User: The target is a DUF2007 domain-containing protein from Hyphomicrobiales.

Target sequence: MEIIARVPDATLARSLIVALRAYGFHPEDAQDGGLPGITDPIFGRGVPIRVPEEEAEDCRVLAAELLKEMQAR

Starting nanobody, numbered sequentially: EVQLVESGGGLVQPGGSLRLSCAASGFKVRIYIISWVRQAPGKGLEWVSYIKGRDAEINYADSVKGRFTISRDNSKNTLYLQMNSLRAEDTASYYCARNRLLTGEYDVWGQGTLVTVSS

Co-folded model of the target and the binder:
Amino acid sequence: MEIIARVPDATLARSLIVALRAYGFHPEDAQDGGLPGITDPIFGRGVPIRVPEEEAEDCRVLAAELLKEMQAR
Amino acid sequence: EVQLVESGGGLVQPGGSLRLSCAASGFKVRIYIISWVRQAPGKGLEWVSYIKGRDAEINYADSVKGRFTISRDNSKNTLYLQMNSLRAEDTASYYCARNRLLTGEYDVWGQGTLVTVSS
């Protein structure tokens, strides 16, 4: 599993995961930010989005475009 | 630059077949929803088919089910529409279009390719 995005809140993370699954990717279920054992304060914030390594390159591209559409008004 | 270019249209008799191509550049077809949409002369747009995402989810309009087949060659970044058992009502300009990821609206269009089904 590889982290392909970090998002600022759990609602956005869940929405992103739903959209990624609709496009055929297999992200893990959303986790709240700050996993046990993660101590890096720069990277310990936000909800990490994880996918299998073989999906990561395309998934980063799609996730970036999805986030642009989700956050556009 | 994001671009879609259709080809393969022409004149064909009823019952005949054609294969349309849609070459994409500037994005990967395997990531997005790409649709075939047609417009008969003097009519509105009619959705025909789509292929979606990594697992290649496919759907067809009822009017073309069993006659048309959408496919995708990811290595050539190209979609195809195989049209069999063509009818006069299939006469239209055929466009490939990329759907917006969340709304399903079309955000990138090709120029279109004309298919005429006539005796």

Expert: All structures and binding effects here are computed, not measured.

User: The first candidate is R30Q, in the binder's CDR1, where R30 forms a salt bridge with the target's D58. How does it stack up against the starting design on binding?

Expert: Ahead of it in the predictions, so it becomes the reference. Q30 hydrogen-bonds to D58 instead. The binder's K28 and R54 also start out paired with D58, so a third positive charge may be surplus.

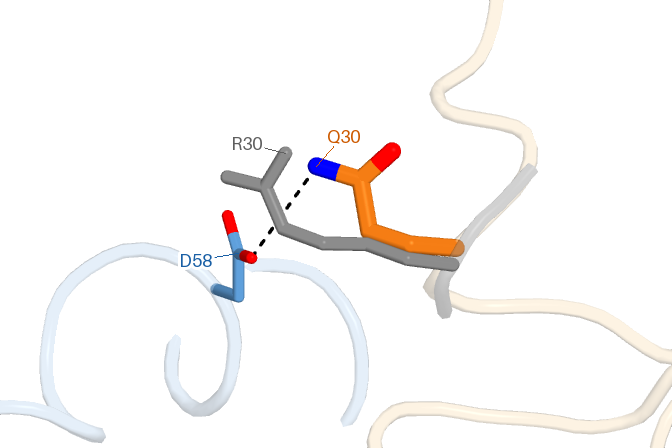
R30Q beside the target's D58, with the old side chain gray, the new one orange and target residues blue. In every panel, a dashed line is a polar contact in that particular model; a bond that most other predictions lack is treated as absent in the text.

User: In CDR3, L101 packs against the target's Y23, L62, E65, L66 and E69, with backbone hydrogen bonds to Y23 and E69. Should L101I go into affinity maturation?

Expert: No; it is predicted to undermine binding. I101 loses its contacts with E69 but keeps the rest. Branching next to the backbone may suit this loop less well.

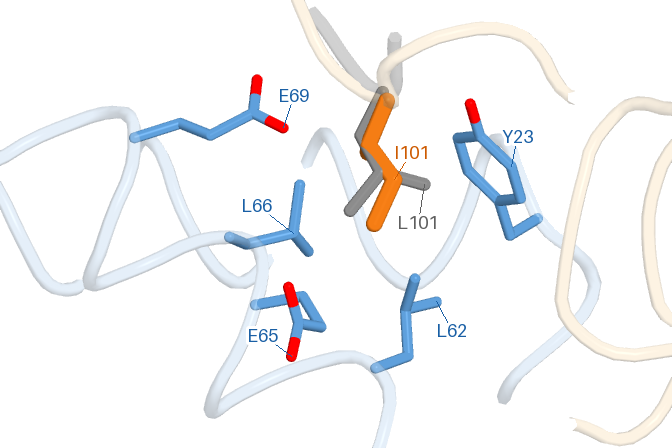
L101I with the target's Y23, L62, E65, L66 and E69.

User: Gain, loss or no change from L101R, replacing that same leucine?

Expert: A predicted loss, with no reliable pose to inspect. Despite the nearby glutamates, a charged side chain probably sits poorly against the target's L62 and L66.

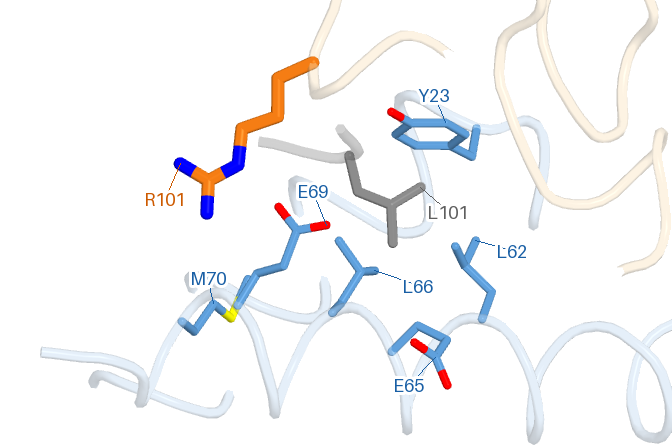
L101R laid onto the earlier design's pose, with the target's Y23, L62, E65, L66, E69 and M70.

User: In CDR2, K52 rests against the target's Y23. Could K52I weaken the interaction?

Expert: Yes, the predictions have it much weaker, and the binder's placement becomes uncertain. Lysine's long, flexible chain may lie along the ring in a way that branched isoleucine cannot.

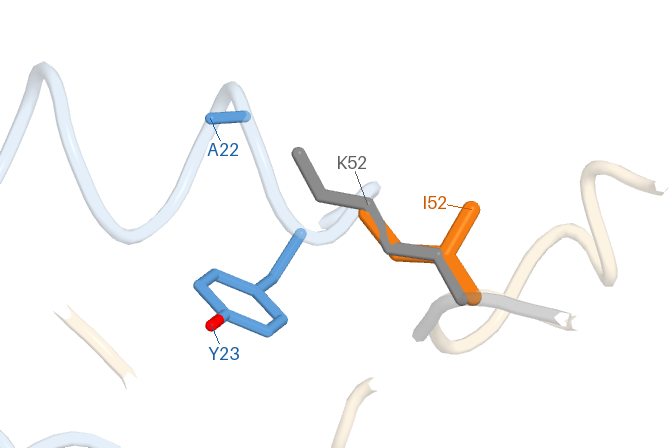
K52I near the target's A22 and Y23.

User: True or false: relative to the reference, K52N at that Y23 contact would favor binding.

Expert: False; it is expected to disfavor binding heavily, again without a trustworthy pose. Both replacements are shorter and neutral, so lysine's reach, its charge or both may matter.

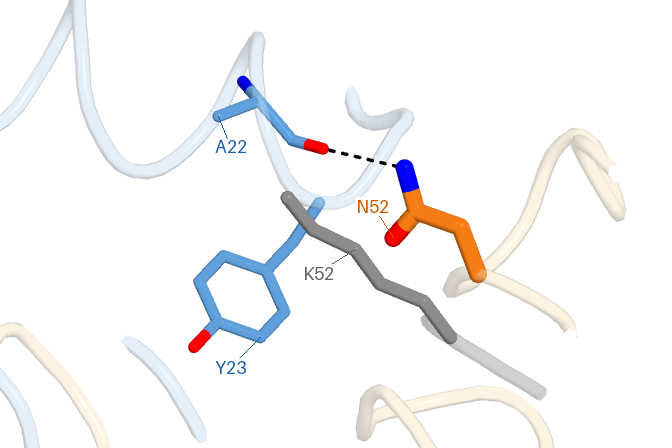
K52N near the target's A22 and Y23.

User: I33, in CDR1, also packs against the target's Y23. Tell me whether I33F leaves binding better or worse.

Expert: Neither; predicted binding is about equal, and the reference stays. F33 still meets Y23, while the binder's Q30 loses its hydrogen bond to D58. There seems to be room for a ring, but no net benefit.

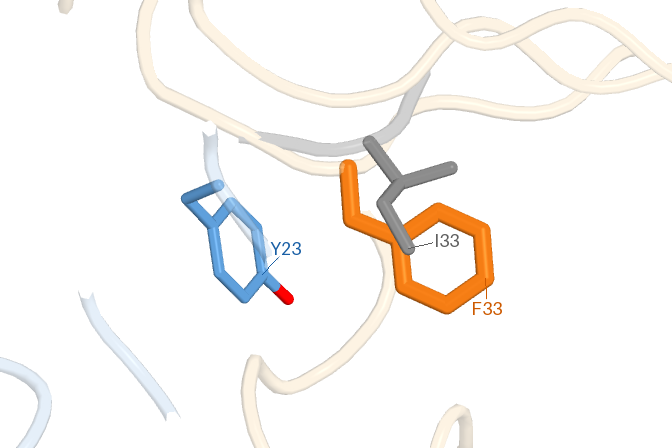
I33F beside the target's Y23.

User: G53, in CDR2, only grazes the target's Y23. How does G53R compare with the reference?

Expert: Far behind it in predicted binding, with no dependable pose. Arginine may simply be too big for a spot where the loop runs close to the target.

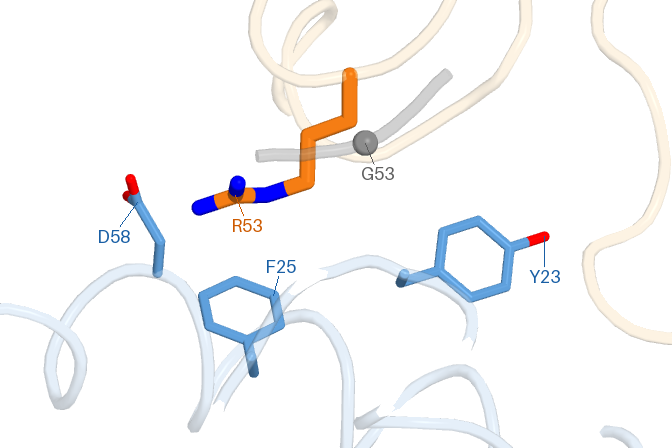
G53R with the target's Y23, F25 and D58.

User: Should G53L, at the same glycine, go into affinity maturation?

Expert: No; it is predicted to undermine binding severely, and the pose is again unresolved. A hydrophobic side chain does not help, which suggests a problem of space or backbone shape.

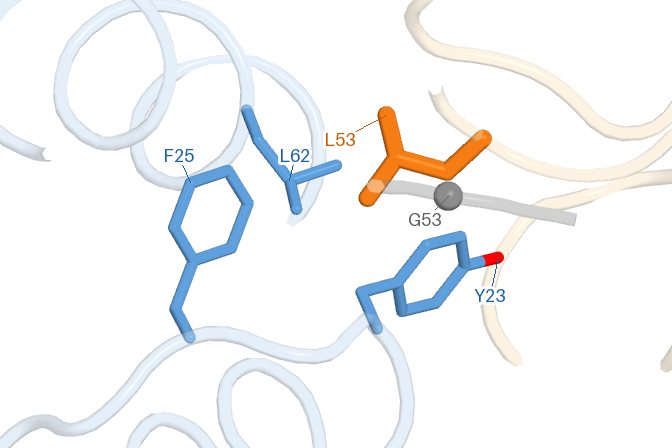
G53L with the target's Y23, F25 and L62.

User: Back to L101, which lies against the target's Y23 and the helix from L62 to E69. Gain, loss or no change from L101M?

Expert: A computed loss. M101 keeps both backbone hydrogen bonds but no longer touches E65. Elsewhere, the binder's K52 picks up the target's A22, and Q30 lets go of D58. Flexible methionine may hold the loop less firmly.

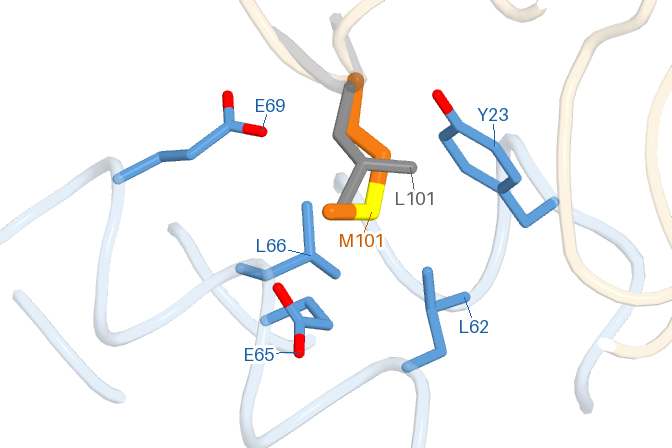
L101M with the target's Y23, L62, E65, L66 and E69.

User: In CDR1, I31 packs against the target's D58, V61 and L62. Could I31Y weaken the interaction?

Expert: Yes, a large weakening is predicted, and no convincing pose emerges. Tyrosine is probably too bulky for this patch of helix.

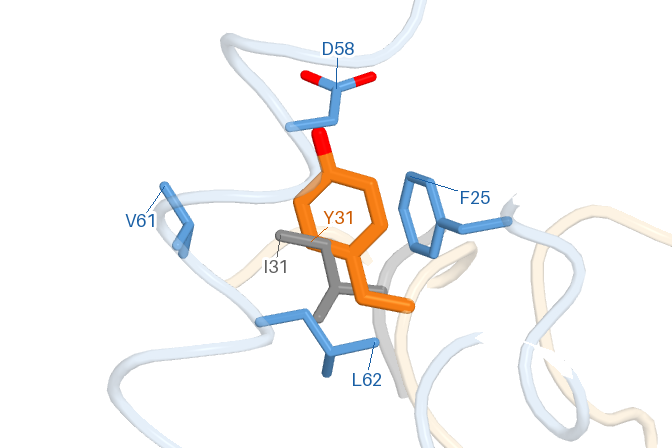
I31Y with the target's F25, D58, V61 and L62.

User: True or false: I31K, replacing that same isoleucine, would favor binding.

Expert: False; modelled binding is far worse, and the pose is uncertain. Lysine could in principle pair with the target's D58, but V61 and L62 seem to call for a compact hydrophobic partner.

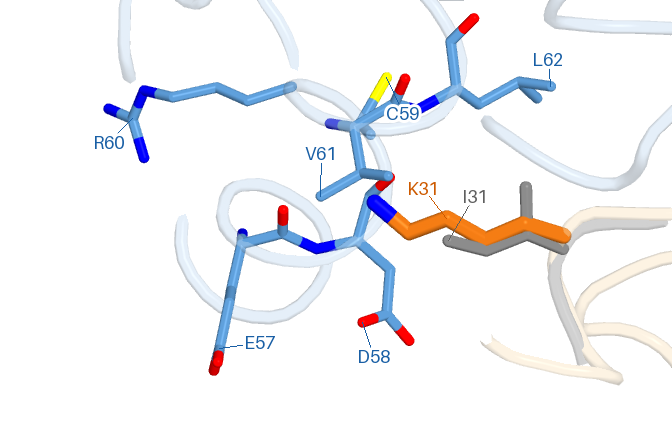
I31K laid onto the earlier design's pose, with the target's E57, D58, C59, R60, V61 and L62.

User: Tell me whether G53D, at the glycine that brushes the target's Y23, leaves binding better or worse.

Expert: Much worse by prediction, with no settled pose. Positive, hydrophobic and negative replacements all fare badly, so the loop probably needs glycine's small size or backbone freedom.

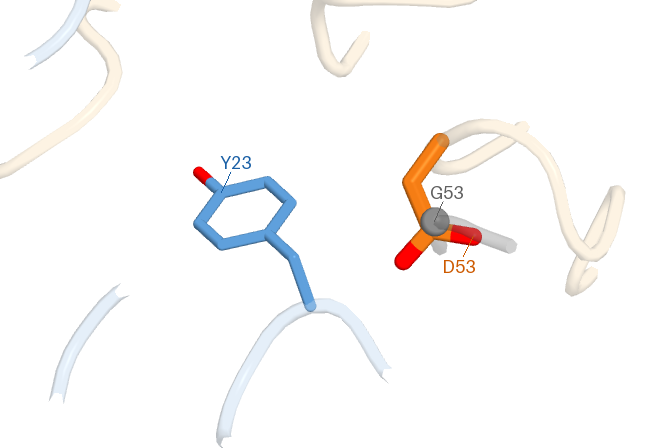
G53D near the target's Y23.

User: D55, in CDR2, sits against G24 in a target loop. How does D55Y stack up against the reference?

Expert: Behind it in the predictions. Without a reliable pose the cause is unclear, though aspartate often stabilizes tight turns and a large ring may disturb this one.

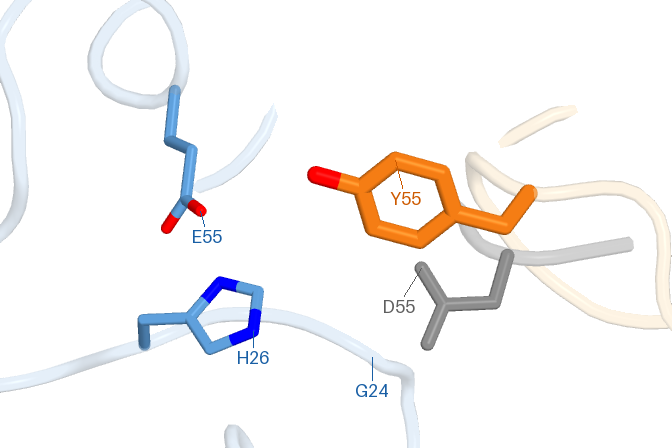
D55Y with the target's G24, H26 and E55.

User: Should L101P go into affinity maturation? It replaces the leucine that hydrogen-bonds through its backbone to the target's Y23 and E69 and packs along the helix.

Expert: Yes; it is predicted to boost binding greatly and becomes the reference, carrying R30Q along. P101 keeps only the hydrogen bond to Y23 and the packing on L62 and L66. The binder's R54 gains a salt bridge with the target's E55 and its T103 a hydrogen bond to E69, while Q30 loses its bond to D58. Proline may fix CDR3 in a favorable shape, which isoleucine, arginine and methionine would not do.

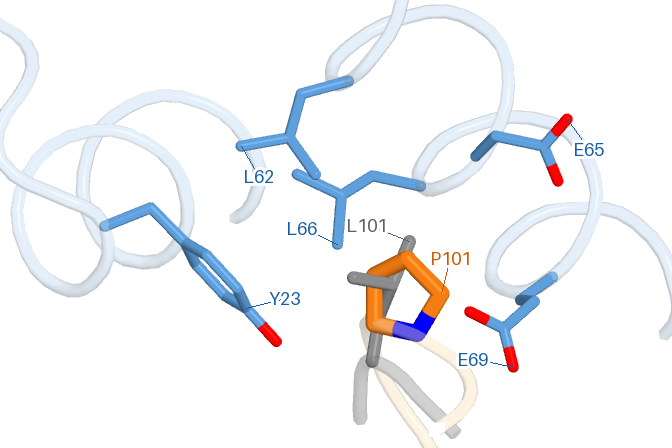
L101P with the target's Y23, L62, E65, L66 and E69.

User: Next door in CDR3, R100 makes only glancing contact with the target's Y23 and E69. Gain, loss or no change from R100S?

Expert: A large predicted loss. S100 just skims Y23. The binder's P101 loses its hydrogen bond to Y23 and its packing on L66, and L102 loses its backbone bond to E69, although Y32 gains a hydrogen bond to the target's E65. Arginine may support the loop and offset the acidic helix.

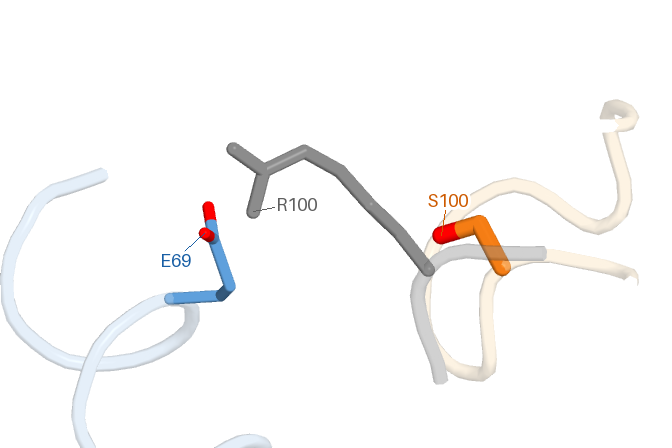
R100S near the target's E69.

User: P101 hydrogen-bonds to the target's Y23 and packs on L62 and L66. Could P101V weaken the interaction?

Expert: Yes, it is expected to weaken it sharply. V101 keeps the hydrogen bond but packs on the target's A22 and Y23 instead. The binder's Y32 gains contacts with L62 and E65, and K52 with A22, but R54 loses its salt bridge to E55, and L102 and T103 their hydrogen bonds to E69. Valine is close to proline in size, so the ring's constraint is probably what counts.

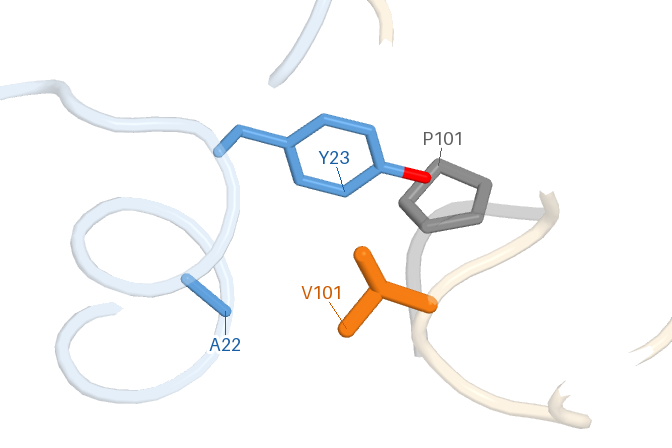
P101V with the target's A22 and Y23, the old binder laid onto the new pose.

User: True or false: I33M, at the CDR1 isoleucine that packs against the target's Y23, would favor binding.

Expert: True, according to the predictions, and it becomes the reference. M33 touches the same Y23, so the contacts alone do not explain the gain. Methionine may adapt to the ring better than isoleucine or phenylalanine.

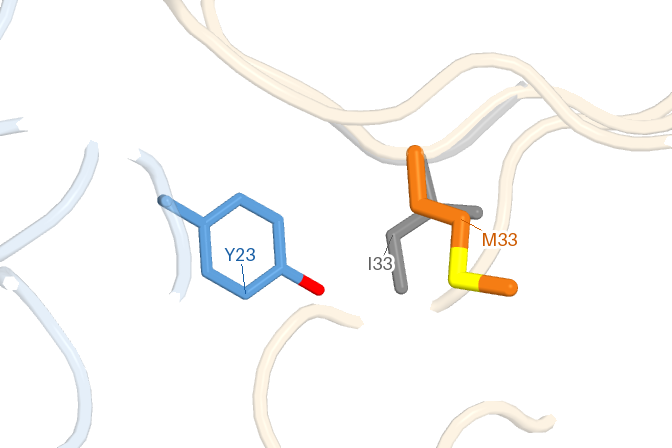
I33M beside the target's Y23.

User: Which design is best overall?

Expert: R30Q+I33M+L101P, which has a confidently modelled interface and is predicted to bind far better than the start.

Final sequence: EVQLVESGGGLVQPGGSLRLSCAASGFKVQIYMISWVRQAPGKGLEWVSYIKGRDAEINYADSVKGRFTISRDNSKNTLYLQMNSLRAEDTASYYCARNRPLTGEYDVWGQGTLVTVSS

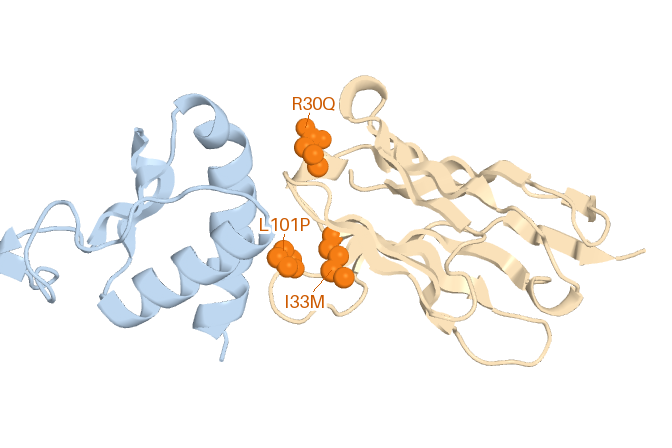
The final complex, with the target pale blue, the binder pale orange and the side chains that differ from the start as orange spheres.

User: What does this target want from a binder?

Expert: The predictions favor surrounding the target's Y23, with M33 and K52 packing against it and the backbones of R54 and P101 hydrogen-bonding to it. They favor nonpolar side chains along the target's helix: I31 on V61 and L62, P101 on L62 and L66, and L102 on L66 and M70. Positive charges suit the acidic edges, with the binder's K28 pairing with E57 and D58, and R100 with E69 in the final model. Neutral glutamine is preferred to arginine at binder position 30, though it keeps no contact in that model.

On the binder, the predictions argue against replacing G53, shortening K52 or R100, putting a large ring or positive charge at 31, or putting tyrosine at 55. At 101 they favor proline over every alternative tried, even those that touch more of the target.